The target is a DUF465 domain-containing protein from Azospirillaceae.

Target sequence: MSDKLRHVVERFPDLEEMIKQHSADNRFFRSLCEDYGEAVEILRGWEASNSGRRSKRTAACRALIADLEQEILLELQSRIDGV

Starting nanobody sequence: EVQLVESGGGLVQPGGSLRLSCAASGRTLRHLLTAWYRQAPGKGRELVAGINFQGDTNYADSVKGRFTISRDNAKNTLYLQMNSLRPEDTAVYYCAAELSVDGGDLDDPGSDRIYWGQGTLVTVSS

Structure prediction before any mutation:
Amino acid sequence: MSDKLRHVVERFPDLEEMIKQHSADNRFFRSLCEDYGEAVEILRGWEASNSGRRSKRTAACRALIADLEQEILLELQSRIDGV
Amino acid sequence: EVQLVESGGGLVQPGGSLRLSCAASGRTLRHLLTAWYRQAPGKGRELVAGINFQGDTNYADSVKGRFTISRDNAKNTLYLQMNSLRPEDTAVYYCAAELSVDGGDLDDPGSDRIYWGQGTLVTVSS
Repeated sequence: MSDKLRHVVERFPDLEEMIKQHSADNRFFRSLCEDYGEAVEILRGWEASNSGRRSKRTAACRALIADLEQEILLELQSRIDGV
Repeated sequence: EVQLVESGGGLVQPGGSLRLSCAASGRTLRHLLTAWYRQAPGKGRELVAGINFQGDTNYADSVKGRFTISRDNAKNTLYLQMNSLRPEDTAVYYCAAELSVDGGDLDDPGSDRIYWGQGTLVTVSS
């Protein structure tokens, strides 16, 4: 498993094979997964810090992560539907 | 990764208008903090306008009310509408992007993944 997909597979373990397959076949989906993993790592680093300035950054990063999760699921659903 | 290609620059008279485009490939712009920068001859590169993934915009004071940044996620393209152009707006304009993790400007510390376009020249002269 590529380090670039680790966080997505951790989030959606039941979808591991579809994530790997679609990532190999689709550049936009691969980049969504990479963005997700990067955002998760950044969030975890900021959560280890108790900086007050970072509470706004933490909220923004969580919103980005939620948006990426929704797009990842939509891309996987689209692959299932054949569209 | 992200490839950014600017277009729409050119020669325009003072008071005129131009619309710059920045087409992206390799990644959707939807999740990126995207911005326009400019660099006049002999000067540093300065932020002109930015837009984050939530659609929040920010502008340099020198362009407020004259320039409008926008993003068309369906076309994966960033725009800068420039109105009431002045000679001091003459510069090479660059499209820039990075992952929008903090909702802030592209000059936020901690990001080393700012992607730049090649630039497009805007000349405002009579």

All structures and binding outcomes described here are predictions of a computer model, not experimental measurements.

In the first round, H31R in the binder's CDR1 is predicted to diminish binding. H31 rests against the target's L64 and L68 and hydrogen-bonds to D67 and E71. Arginine could in principle pair with these acids, but the variant cannot be placed reliably on the target, so its contacts offer no explanation. The starting design is kept.

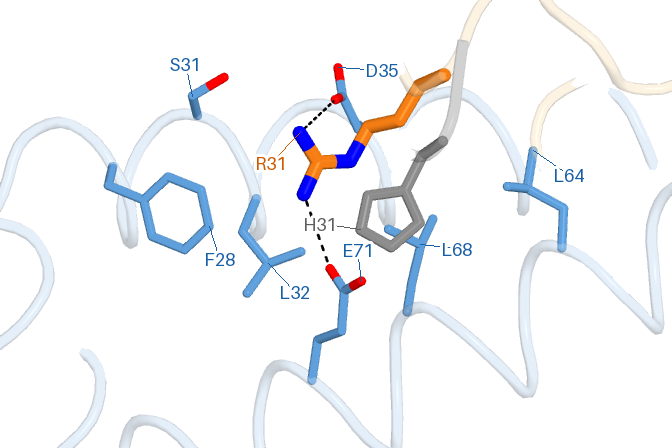
H31R near target L64, L68 and E71, with the old side chain gray, the new one orange and target residues blue. Here and below, any dashes link polar atoms that lie close in one sampled model; a bond that most other predictions lack is treated as absent in the text.

With H31K+F53I, predicted binding is again reduced, and the docking is uncertain. The binder's F53, in CDR2, lies against target A63, L64 and D67, beside the patch that H31 covers. Replacing both rings may weaken the packing around L64, though neither mutation can be singled out.

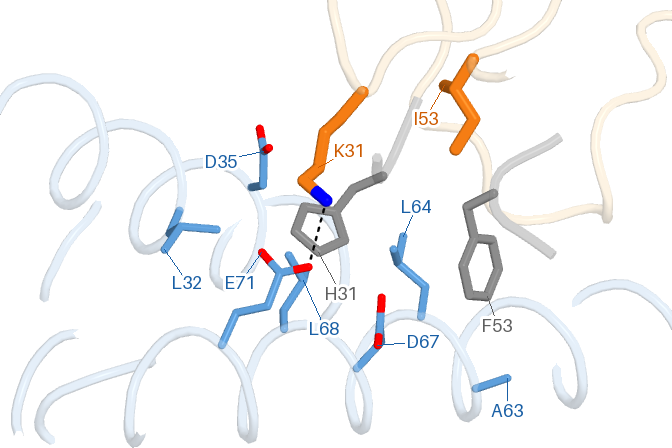
H31K+F53I beside target A63, L64, D67, L68 and E71.

The predicted effect of Q54R+D102S is negative. The binder's Q54 only grazes target A63, whereas D102 in CDR3 lies against target W46 and forms a salt bridge with R57. No dependable complex emerges, but serine's inability to keep that charge pair is a plausible cause.

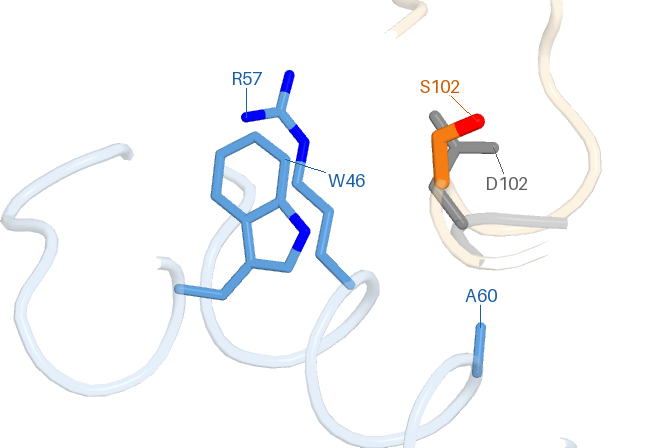
D102S with target W46, R57 and A60.

T34V+E98I+D112E is also predicted to diminish binding. None of these CDR1 and CDR3 positions holds a steady target contact beforehand, and the variant's placement is uncertain, so the loss goes unexplained.

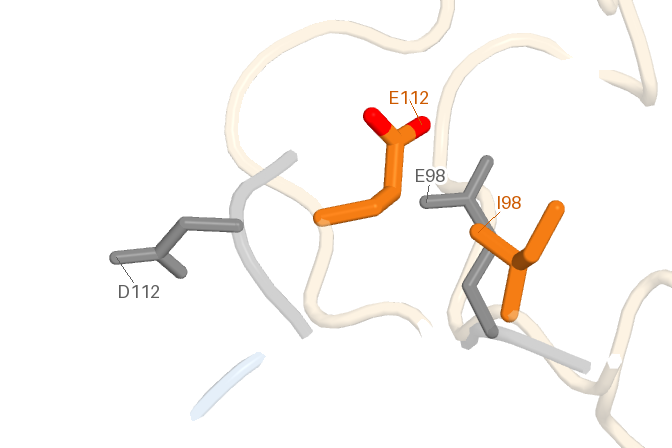
D112E+E98I, with the variant laid onto the earlier design's pose and no target residue close enough to draw.

Predicted binding is reduced by L99H+D102Y, both in CDR3. The binder's L99 nestles among target D35, E38, A39 and L64. Histidine is more polar and differently shaped, while tyrosine at 102 gives up the charge that pairs with target R57. Either could matter, and there is no reliable complex to decide between them.

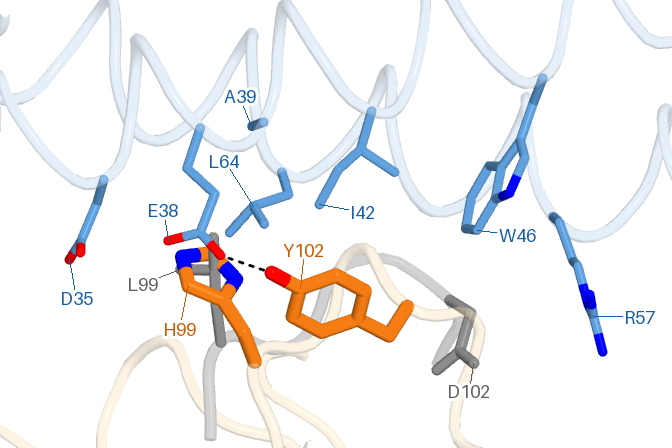
L99H+D102Y among target D35, E38, A39, W46 and R57.

G103F+G110N, in CDR3, is predicted to boost binding and becomes the best design so far. The binder's G103 brushes target A60, but neither new side chain makes a lasting contact. Nearby, its V101 gains contact with target A60 while losing A39, I42 and a backbone hydrogen bond to C61. Replacing flexible glycines may reshape or stiffen the loop, although the contacts alone do not explain the gain.

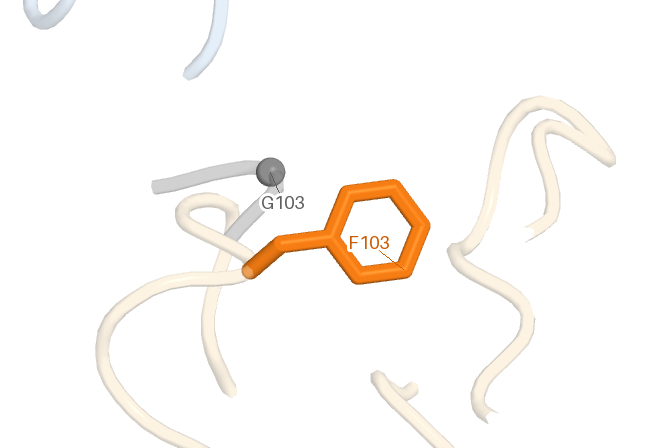
G103F, with the old binder laid onto the new pose and no target residue within drawing range.

On this new background, H31F+V101Y has a strongly negative predicted effect, leaving no trustworthy binding mode. Phenylalanine cannot keep the hydrogen bond from H31 to target E71. V101 fits among target W46, A60, C61 and L64, where tyrosine may be too bulky.

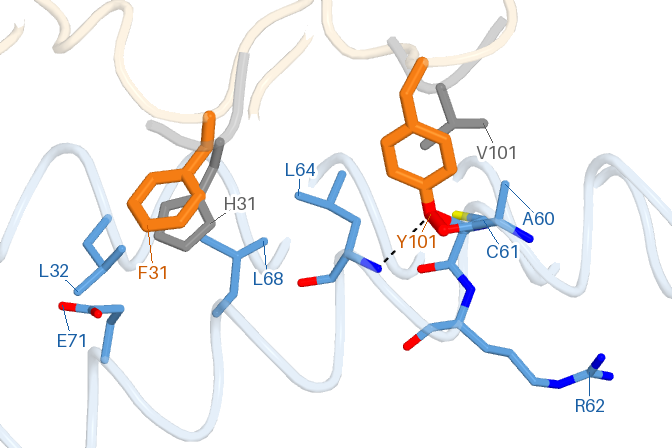
H31F+V101Y with target A60, C61, L64, L68 and E71.

E98I+F103L+I114L leaves predicted binding essentially unchanged and is not kept. These CDR3 positions make no consistent target contact before or after, and the result suggests that the binder does not need an aromatic ring at 103.

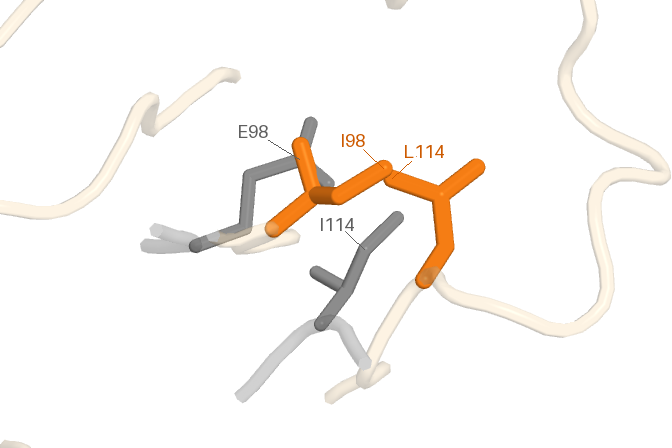
E98I+I114L, with no target residue near enough to show.

Predicted binding is greatly reduced by F53Y+L99N. In the best design so far, F53 covers target A63 and L64, and L99 meets target D35, E38, A39 and I42. Both mutations bring polar groups to partly nonpolar surfaces, where burying them may be costly, though the variant yields no reliable structure to confirm this.

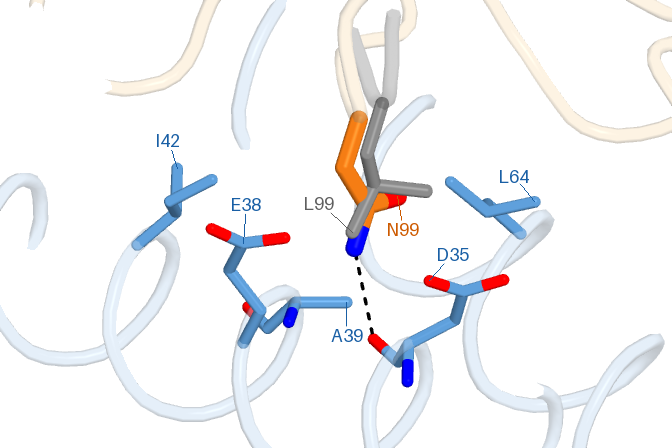
L99N among target D35, E38, A39, I42 and L64.

L99R alone is predicted to diminish binding, with uncertain docking. Although target D35 and E38 are close by, a complementary charge does not make up for the leucine. Together with the histidine and asparagine variants, this suggests that binder position 99 favors nonpolar packing.

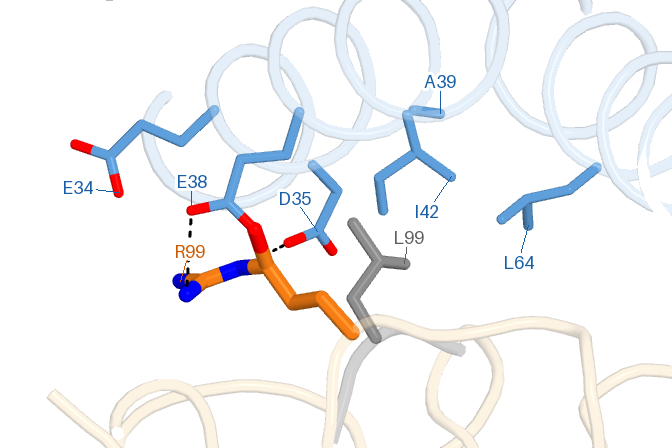
L99R near target E34, D35, E38, A39 and I42.

The predicted effect of L32Y+G104A is positive, and both mutations are carried forward. In CDR1, L32 scarcely reaches target D35, whereas Y32 lies against it and forms a hydrogen bond. The binder's R27 also gains contact with target S31 and a salt bridge to E34. Since A104 in CDR3 makes no steady contact, tyrosine is the likelier contributor, but it is not tested alone.

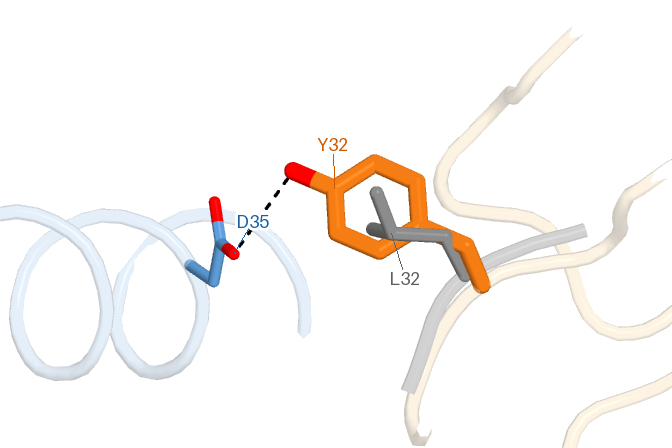
L32Y beside target D35.

H31R, tried again on this background, is predicted to boost binding and is retained. Like histidine, arginine touches target L64 and L68, but it adds salt bridges to D67 and E71. Its long aliphatic stem and charged tip seem suited to leucines bordered by acids. The binder's F53 also gains target D67, while V101 trades target L64 for packing and a backbone hydrogen bond with R57. The contrast with the first round suggests that the intervening mutations allow arginine to fit.

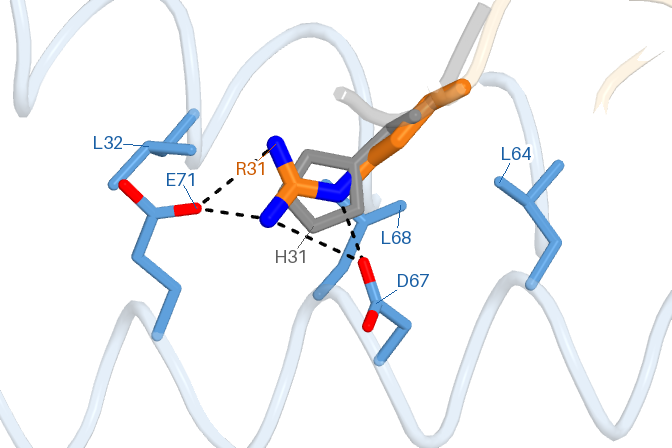
H31R with target L64, D67, L68 and E71.

With T34S+E98I+I114L, predicted binding is improved, and this variant becomes the best design so far. None of these binder positions engages the target steadily before or after, and V101 loses its backbone hydrogen bond to target R57. The contacts do not account for the gain, which may reflect an indirect effect on CDR1 or CDR3.

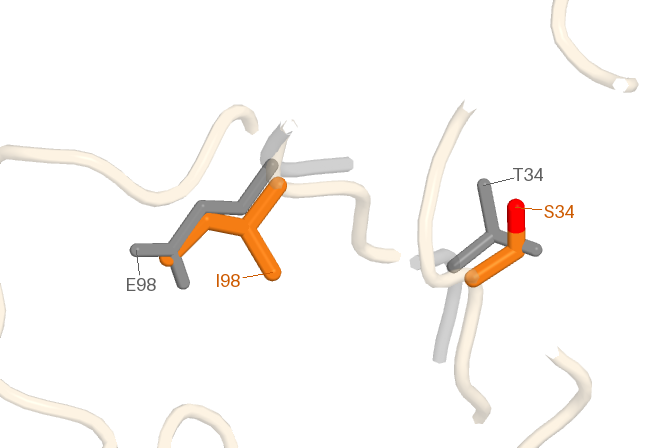
T34S+E98I, with no target residue close enough to appear.

R31H+S111N has a negative predicted effect and is discarded. Histidine still touches target L64 and L68, but offers D67 and E71 hydrogen bonds in place of salt bridges. The binder's F53 and V101 also lose contact with target D67 and R57, respectively. As position 111 in CDR3 makes no steady contact, the lost charge pairing is the likelier cause, consistent with the gain from H31R alone.

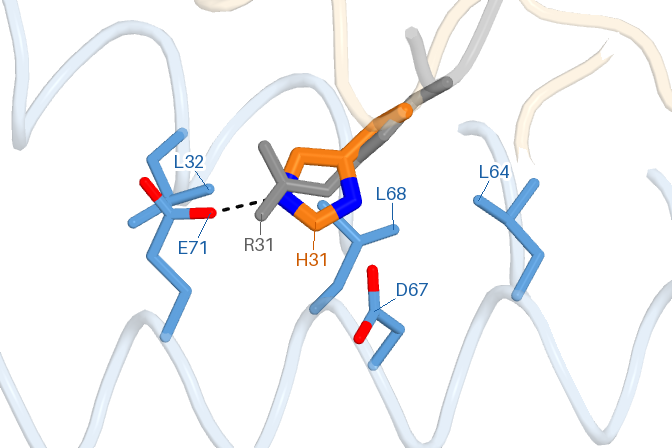
R31H beside target L64, D67, L68 and E71.

Predicted binding is about the same after D107L, which is not adopted. Neither side chain at this CDR3 position engages the target consistently, and a new backbone hydrogen bond from binder G26 to target S31 brings no evident benefit.

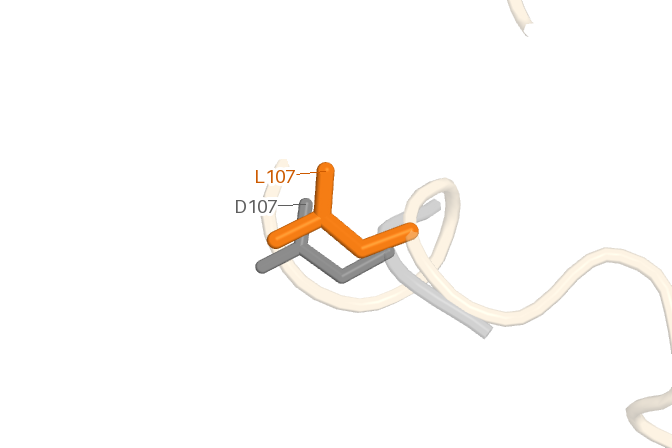
D107L, with no target residue in drawing range.

R31Y+D102Y is predicted to diminish binding sharply. The mutations remove the binder's positive charge facing target D67 and E71 and its negative charge facing target R57. The variant has no dependable placement, but losing salt bridges in both CDR1 and CDR3 is a reasonable explanation.

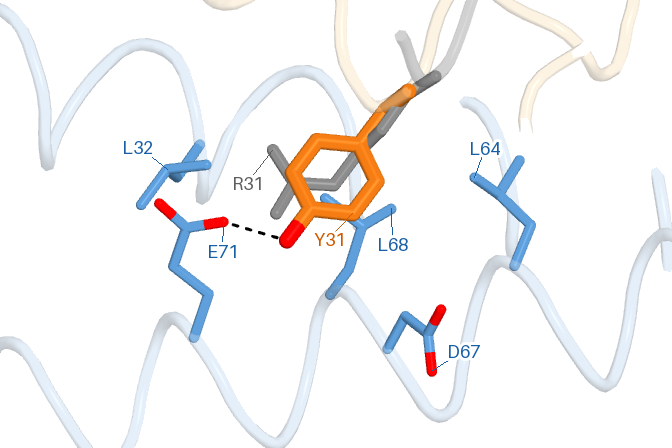
R31Y near target L64, D67, L68 and E71.

The best design overall carries H31R+L32Y+T34S+E98I+G103F+G104A+G110N+I114L. Its predicted binding is greatly improved over the start, and its interface is modelled with moderate confidence.

Final sequence: EVQLVESGGGLVQPGGSLRLSCAASGRTLRRYLSAWYRQAPGKGRELVAGINFQGDTNYADSVKGRFTISRDNAKNTLYLQMNSLRPEDTAVYYCAAILSVDFADLDDPNSDRLYWGQGTLVTVSS

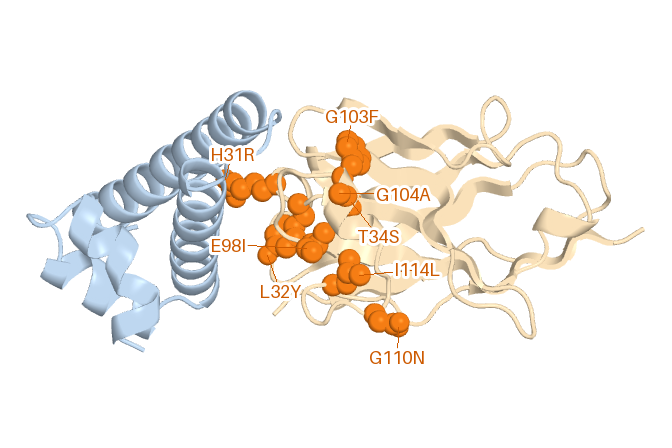
The final complex, with the target pale blue, the binder pale orange and side chains that differ from the start as orange spheres.

The predictions favor a binder that meets this target's acidic helices with positive charge while covering the nonpolar residues between the acids. In CDR1, R27 pairs with target E34 and D35, R30 with D67, and R31 with D67 and E71, while Y32 offers a ring and a hydrogen bond to D35. The binder's R113 similarly pairs with target E38, although the arginines at 27, 30 and 113 are never varied. Packing appears best served by phenylalanine at binder position 53, leucine at 99 and a compact valine at 101, with an acidic side chain at 102 facing target W46 and R57.

The predictions disfavor variants with polar or charged residues at binder position 99, a bulky ring at 101, no negative charge at 102, or phenylalanine or tyrosine at 31, though most of this evidence comes from combined mutations. Context also counts: positions without steady target contacts can shift predicted binding either way, and arginine at 31 is favored only after other changes in CDR1 and CDR3.